Engineer: The target is 6,7-dimethyl-8-ribityllumazine synthase from unclassified Candidatus Peregrinibacteria.

Target sequence: MRIALIVSKFNPEITQRLLNGAYKGLQQHGLSESDYDTFIVPGAFDIPAVAQKLSQSKKYAGLITLGAVIRGETDHYRTVCDGVTYGIQKVSIENVTPILFGVLMCDTMDQARARSEDDESNKGFECAQGLFELLPYFNS

Starting minibinder: QTLEEYRRYQFQFYEVLAEHAWRKIQRLKARGHDSPEFKELKSIYKEFRDLLENPDLEDENFFIEADELLFRLVNLANEVSQ

Co-folded model of the target and the binder:
């Protein structure tokens, strides 16, 4: 089987840690580096369109999305978060494809750091675990 | 975050992807890949690795070149592994 990871470059301190966590989680389930593909996007808001293209390709059993949106001055934080969340869920439902939501939406950088530690609480790692819990519902 | 901090983390991002690409190349080689596309993948990886071993984190042109090489590297790695 093949898995796709979509990782945002924005907030690279966090997203590189999420990516490593996701890799470790996939490897713990027996996948090797040749069993998954990584797609890099500029920011979290760019994830849904790439997820749609990848889901439509039928090449992937599931997707893991990785990003970090940190509350800044105000108004755009909620809009970005709502847009990303809606877009990813819409793609997942419309294509009947499991898409794990590893986009951190935090008030502070310290909260994002706490969810991207090099351990089992890493959100990227959790996404890999969740993917393998979901796959039986999609594999016949 | 300062510009210096951001650039340090962007360099770490490159290192993560370079390590992953190297490991993927080893797995593809072990599966017997020997296509022209696989040879090109190894060549791009070498260019990217060489760039990262001589970084200039105060030069924007370093990051422009690294981003361009990373994009080519990742896309070709995805194509070869399919």

Analyst: All structures and outcomes here are computed predictions, with no experimental check behind them.

Engineer: The first step is K to L at binder position 24, in helix 1. The lysine lies against target E33 and S34, hydrogen-bonds to the backbone of Y36 and forms a salt bridge with D37, though it is also near the positive R2. What happens?

Analyst: The substitution is predicted to be very harmful, so the starting design remains the reference. Leucine still meets target E33 and S34, but cannot make the hydrogen bond or salt bridge. Those bonds probably outweigh any relief from removing a charge near R2.

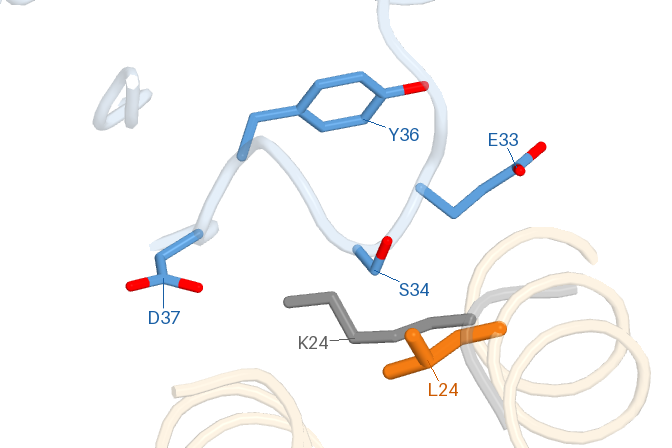
K to L at position 24 beside target E33, S34, Y36 and D37, with the old side chain gray, the new one orange and target residues blue. In every panel, a dashed line is a polar contact in that particular model; the text goes by what most predictions agree on, which may be fewer bonds.

Engineer: What about Q to E at position 10, where the glutamine only grazes target P12?

Analyst: This is predicted to be helpful, and the E10 design becomes the reference. Glutamate rests against target K9 and forms a salt bridge with it. Binder Y14 also gains a hydrogen bond to K9, and binder F13 reaches target P12. The likely benefit is a complementary charge on a side chain of nearly unchanged size.

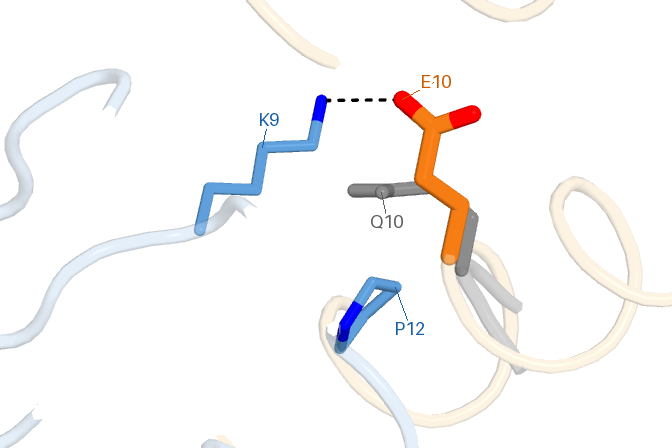
Q to E at position 10, with target K9 and P12.

Engineer: Then take E to D at position 10, shortening the side chain that pairs with target K9.

Analyst: The prediction is that this is very harmful, so E10 stays. Aspartate hardly reaches target K9 or P12, and the salt bridge disappears. Binder Q1 and Y6 also lose their contacts with target E13 and P12, respectively. The charge apparently needs glutamate's extra carbon to reach its partner.

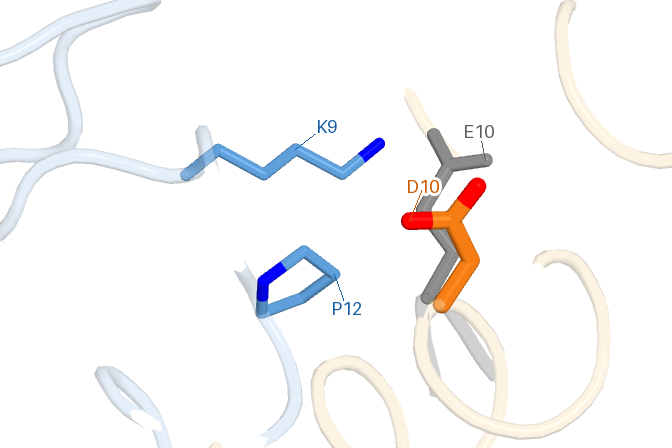
E to D at position 10, with target K9 and P12.

Engineer: Next is F to S at position 13. That helix 1 ring sits against target V7, K9, P12, Q16 and I40.

Analyst: It is predicted to be strongly harmful, and we keep F13. Serine retains only target Q16, while binder Y14 loses its hydrogen bond to target K9. The ring probably fills a largely nonpolar patch and supports its neighbors, which a small polar side chain cannot do.

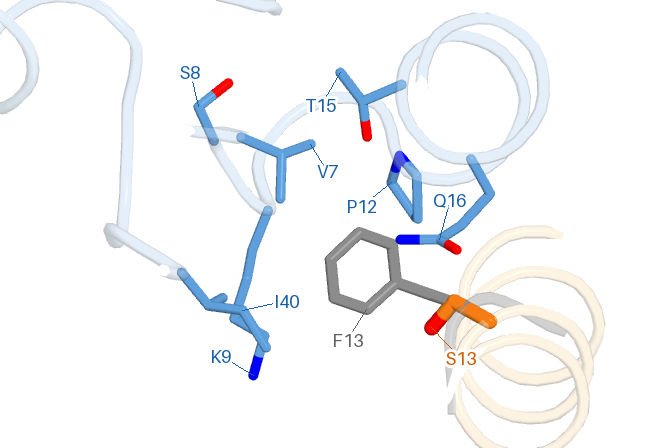
F to S at position 13, with target residues including V7, K9, P12, Q16 and I40.

Engineer: How about Y to G at position 9? This helix 1 tyrosine leans on target P12 and E13.

Analyst: That is predicted to be helpful, and G9 joins E10 in the reference. Glycine scarcely meets either residue, but binder Y6 now touches target F10, binder E10 touches target P12, and binder Q12 lies against target Q16. Binder V16 loses target N20. Glycine usually destabilizes helices, so the gain may come from removing bulk and letting the neighbors settle against the target.

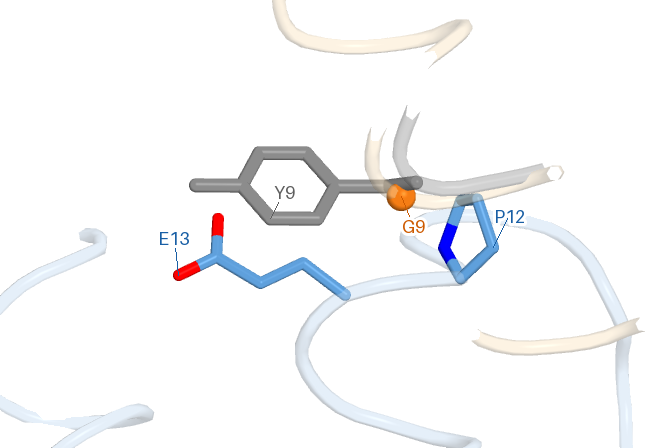
Y to G at position 9, with target P12 and E13.

Engineer: At the binder's N-terminus, consider Q to M at position 1. The glutamine now just brushes target N11, E13, M109 and R113.

Analyst: The substitution is predicted to be harmless but no real gain, so the reference stands. Methionine settles against target M109. A nonpolar contact from a presumably mobile chain end may count for little.

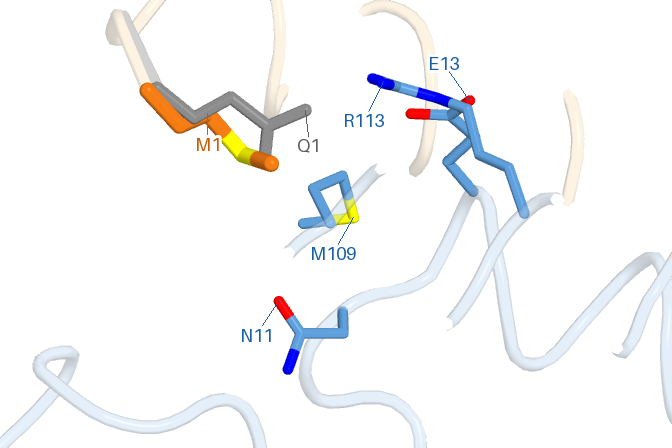
Q to M at position 1, with target N11, E13, M109 and R113.

Engineer: Back to the ring that covers target V7, K9, P12, Q16 and I40: what does F to D at position 13 do?

Analyst: It is predicted to be severely harmful, and F13 stays. This variant has no reliable placement on the target, so its contacts cannot be described. Plausibly, losing the ring and putting a charge beside nonpolar side chains are both costly.

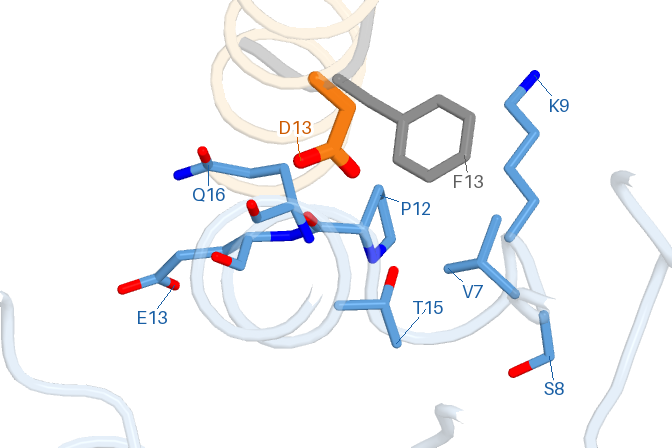
F to D at position 13, with the variant laid onto the earlier design's pose near target V7, K9, P12 and Q16.

Engineer: And L to V at position 17, where the helix 1 leucine contacts target L19 and I40?

Analyst: Harmless is the prediction, with no reason to replace the reference. Valine makes only glancing contact with those residues. Binder Y14 trades its hydrogen bond to target K9 for simple contact, while binder F13 picks up target T15 and binder L70 picks up K9. Such adjustments may offset the smaller side chain.

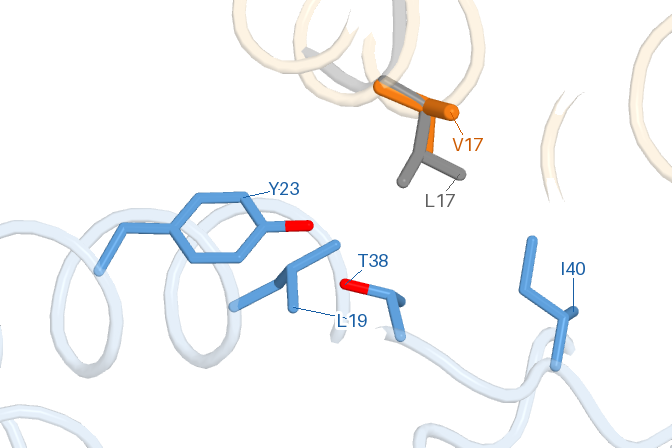
L to V at position 17, with target L19, Y23, T38 and I40.

Engineer: Now a charge reversal, R to E at position 27. The helix 1 arginine touches target S32 and forms a salt bridge with E33.

Analyst: The reversal is predicted to be harmless, leaving the reference unchanged. Glutamate hydrogen-bonds to target S32 and S34 and to the backbone of E33 and S34. Binder H20 also gains a hydrogen bond to target E33. These bonds may compensate for the lost salt bridge.

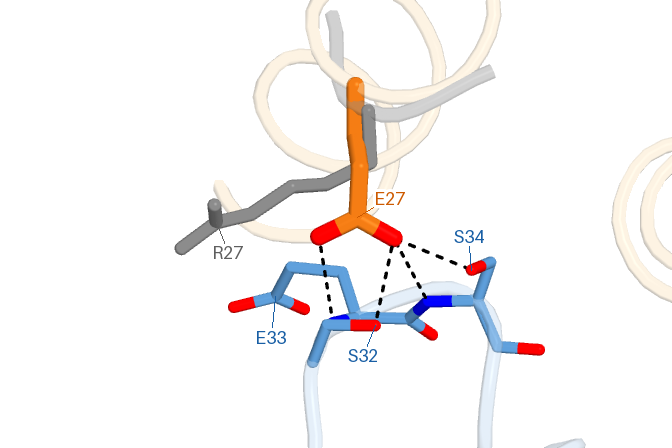
R to E at position 27, with target S32, E33 and S34.

Engineer: In helix 3, take N to R at position 78. The asparagine rests against target D37 and hydrogen-bonds to the backbone of T38.

Analyst: This one is predicted to be harmful, so N78 is retained. Arginine keeps those interactions and adds target F39, though it forms no salt bridge with D37, and binder K24 loses touch with target S34. The contacts do not clearly explain the setback.

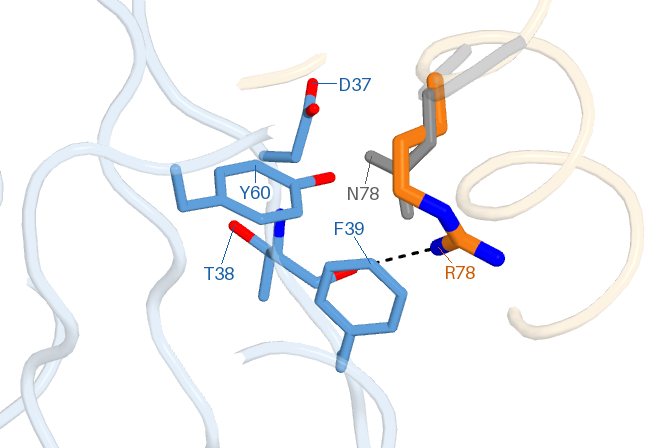
N to R at position 78, with target D37, T38, F39 and Y60.

Engineer: What of Y to W at position 14, where the helix 1 tyrosine hydrogen-bonds to target K9?

Analyst: It is predicted to be harmless without being an advance, and the reference keeps Y14. Tryptophan only skims target K9, but binder D67 now lies against that lysine and binder V74 meets target T38. The tyrosine's hydrogen bond seems dispensable, as the valine substitution at position 17 also suggests.

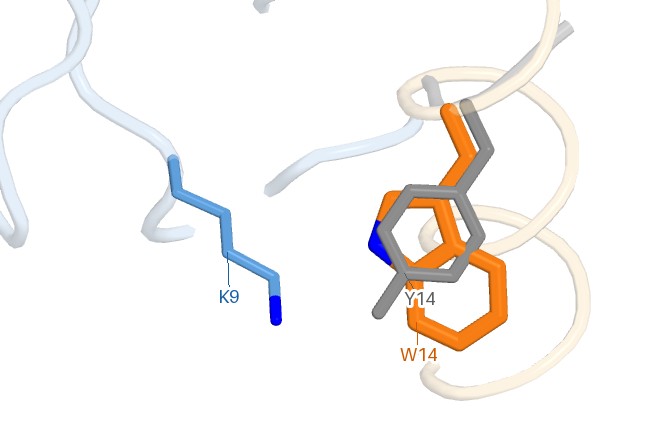
Y to W at position 14, with target K9.

Engineer: Further along helix 1 is R to N at position 31. The arginine hydrogen-bonds to target S34.

Analyst: The predicted effect is neutral, and the reference holds. Asparagine falls almost out of reach of target S34. That bond is probably peripheral and easily replaced by water.

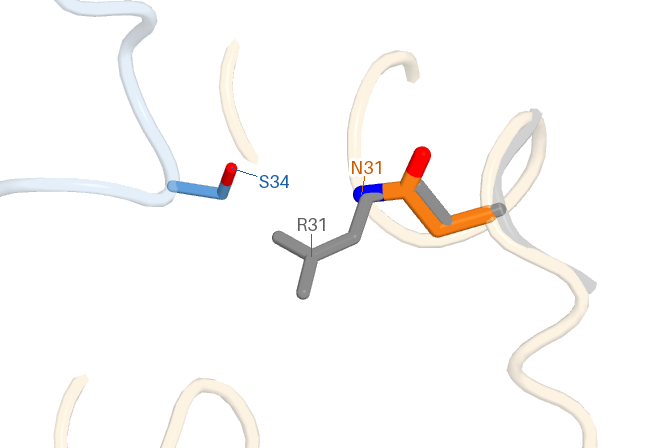
R to N at position 31, with target S34.

Engineer: At the C-terminus, how does Q to N at position 82 fare? The glutamine has only a faint contact with target K59.

Analyst: It is predicted to be harmless and is not carried forward. Asparagine lies against target R2 and hydrogen-bonds to it. As at the other terminus, a new contact brings no evident benefit, perhaps because the chain end is flexible.

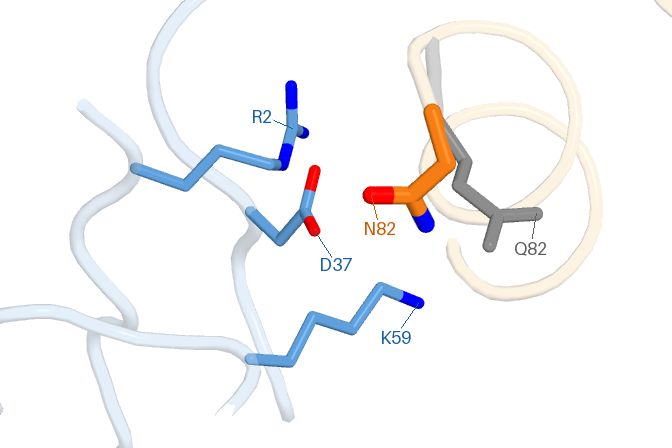
Q to N at position 82, with target R2, D37 and K59.

Engineer: Consider K to A at position 24. The lysine still contacts target E33 and S34 and bonds to D37 and the Y36 backbone.

Analyst: Alanine is predicted to be very harmful, so K24 stays. It touches only target E33. Leucine preserves more of the contact and also fares badly, so the common problem is probably the missing amino group, which supplies both the salt bridge and the backbone hydrogen bond.

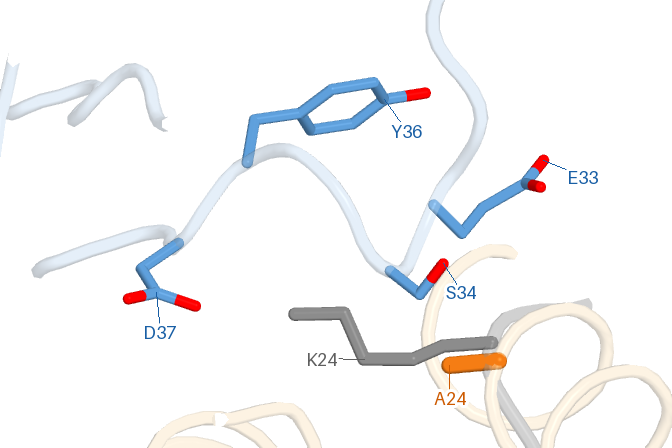
K to A at position 24, with target E33, S34, Y36 and D37.

Engineer: What about R to Q at position 27, replacing the arginine that touches target S32 and pairs with E33?

Analyst: This is predicted to be harmless, with the reference unaltered. Glutamine hydrogen-bonds to target S32 and E33 and to the backbone of E33 and S34. Positive, negative and neutral side chains all fare alike here, suggesting that hydrogen bonding can stand in for the charge pair.

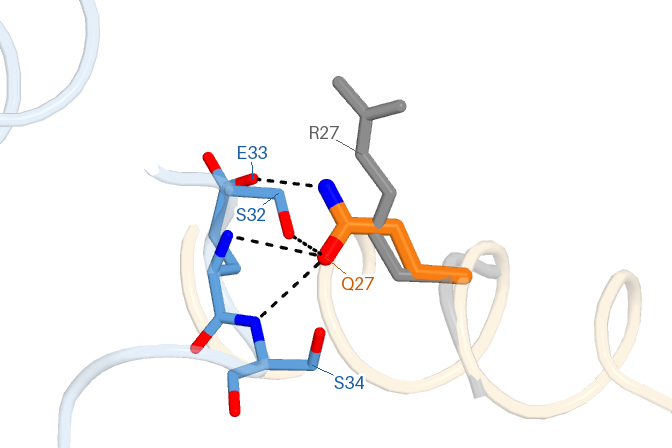
R to Q at position 27, with target S32, E33 and S34.

Engineer: The next step is Q to L at position 12. This helix 1 glutamine lies along target Q16 and hydrogen-bonds to it.

Analyst: The prediction shows essentially no change, so the reference keeps its glutamine. Leucine maintains contact with target Q16 without the hydrogen bond, which therefore seems to add little.

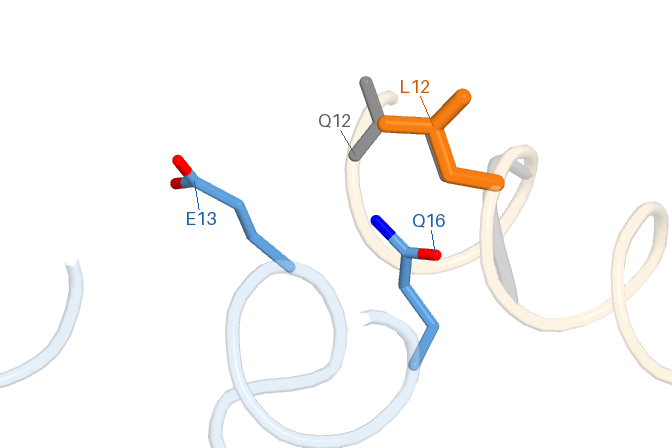
Q to L at position 12, with target E13 and Q16.

Engineer: And F to Y at position 13, adding a hydroxyl to the ring that meets target V7, K9, P12, Q16 and I40?

Analyst: That is predicted to be harmful, though less so than serine or aspartate, and F13 remains. Tyrosine keeps the other contacts but loses target V7. Its hydroxyl may fit poorly in this nonpolar spot and shift the ring.

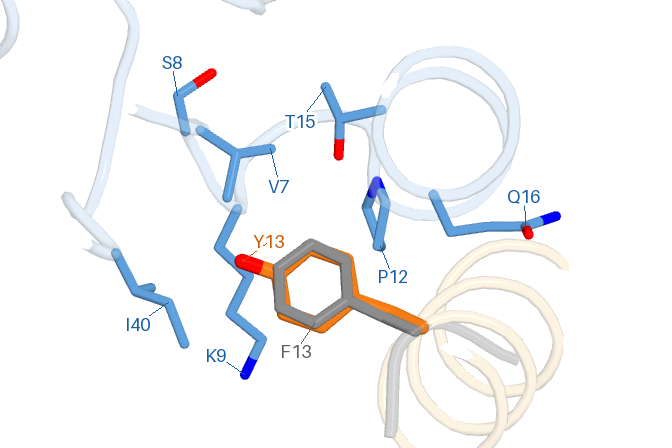
F to Y at position 13, with target residues including V7, K9, P12, Q16 and I40.

Engineer: How about Q to E at position 12, where the glutamine touches and hydrogen-bonds to target Q16?

Analyst: It is predicted to be harmless, and the reference stays put. Glutamate preserves both interactions, and far away binder Q82 gains a hydrogen bond to target D37. With leucine also tolerated, this position appears fairly indifferent to polarity.

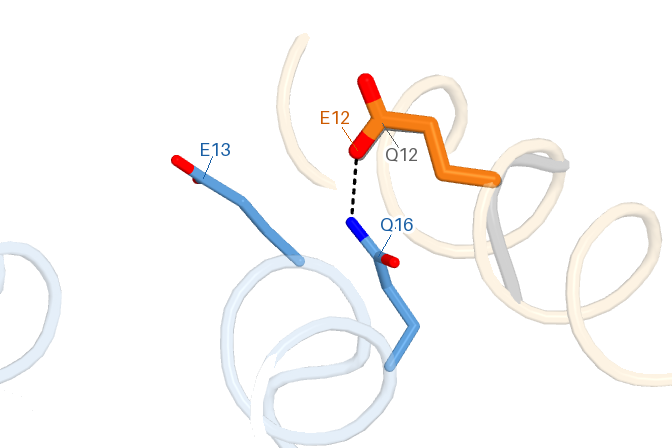
Q to E at position 12, with target E13 and Q16.

Engineer: Take S to A at position 81, in helix 3. The serine's side chain hydrogen-bonds to target R2 and D37, and its backbone also bonds to R2.

Analyst: Harmless, by the prediction, and not adopted. Alanine keeps only the backbone bond to target R2, so the hydroxyl's bonds appear to contribute little.

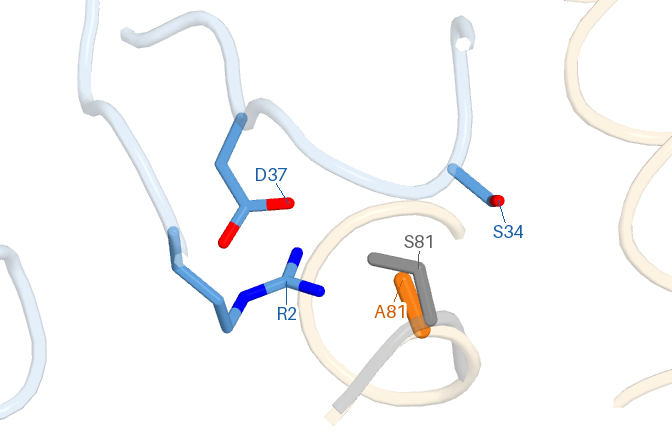
S to A at position 81, with target R2, S34 and D37.

Engineer: Which design is best overall?

Analyst: The one carrying Y to G at position 9 and Q to E at position 10. It is predicted to be far better than the start, with a confidently modelled interface.

Final sequence: QTLEEYRRGEFQFYEVLAEHAWRKIQRLKARGHDSPEFKELKSIYKEFRDLLENPDLEDENFFIEADELLFRLVNLANEVSQ

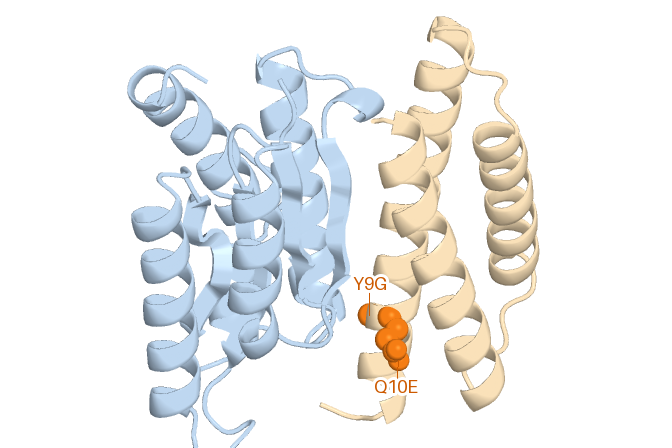
The whole final complex, with the target pale blue, the binder pale orange and the positions changed from the start as orange spheres.

Engineer: So what does this target want from a binder?

Analyst: The predictions favor an interface carried by binder positions 10, 13 and 24 in helix 1. Position 10 needs an acid long enough to reach target K9. Position 13 does best with phenylalanine's nonpolar ring against target V7, P12 and I40. Position 24 wants lysine's long, positive side chain, reaching target D37 and the Y36 backbone. Alongside these, glycine is favored over bulky tyrosine at position 9.

Binder positions 1, 12, 14, 17, 27, 31, 81 and 82 tolerate the individual substitutions tried, but new contacts there bring no predicted gain. The changes to avoid are shortening the acid at 10, making 13 small, charged or hydroxylated, swapping the lysine at 24 for a nonpolar residue, and replacing the asparagine at 78 with arginine.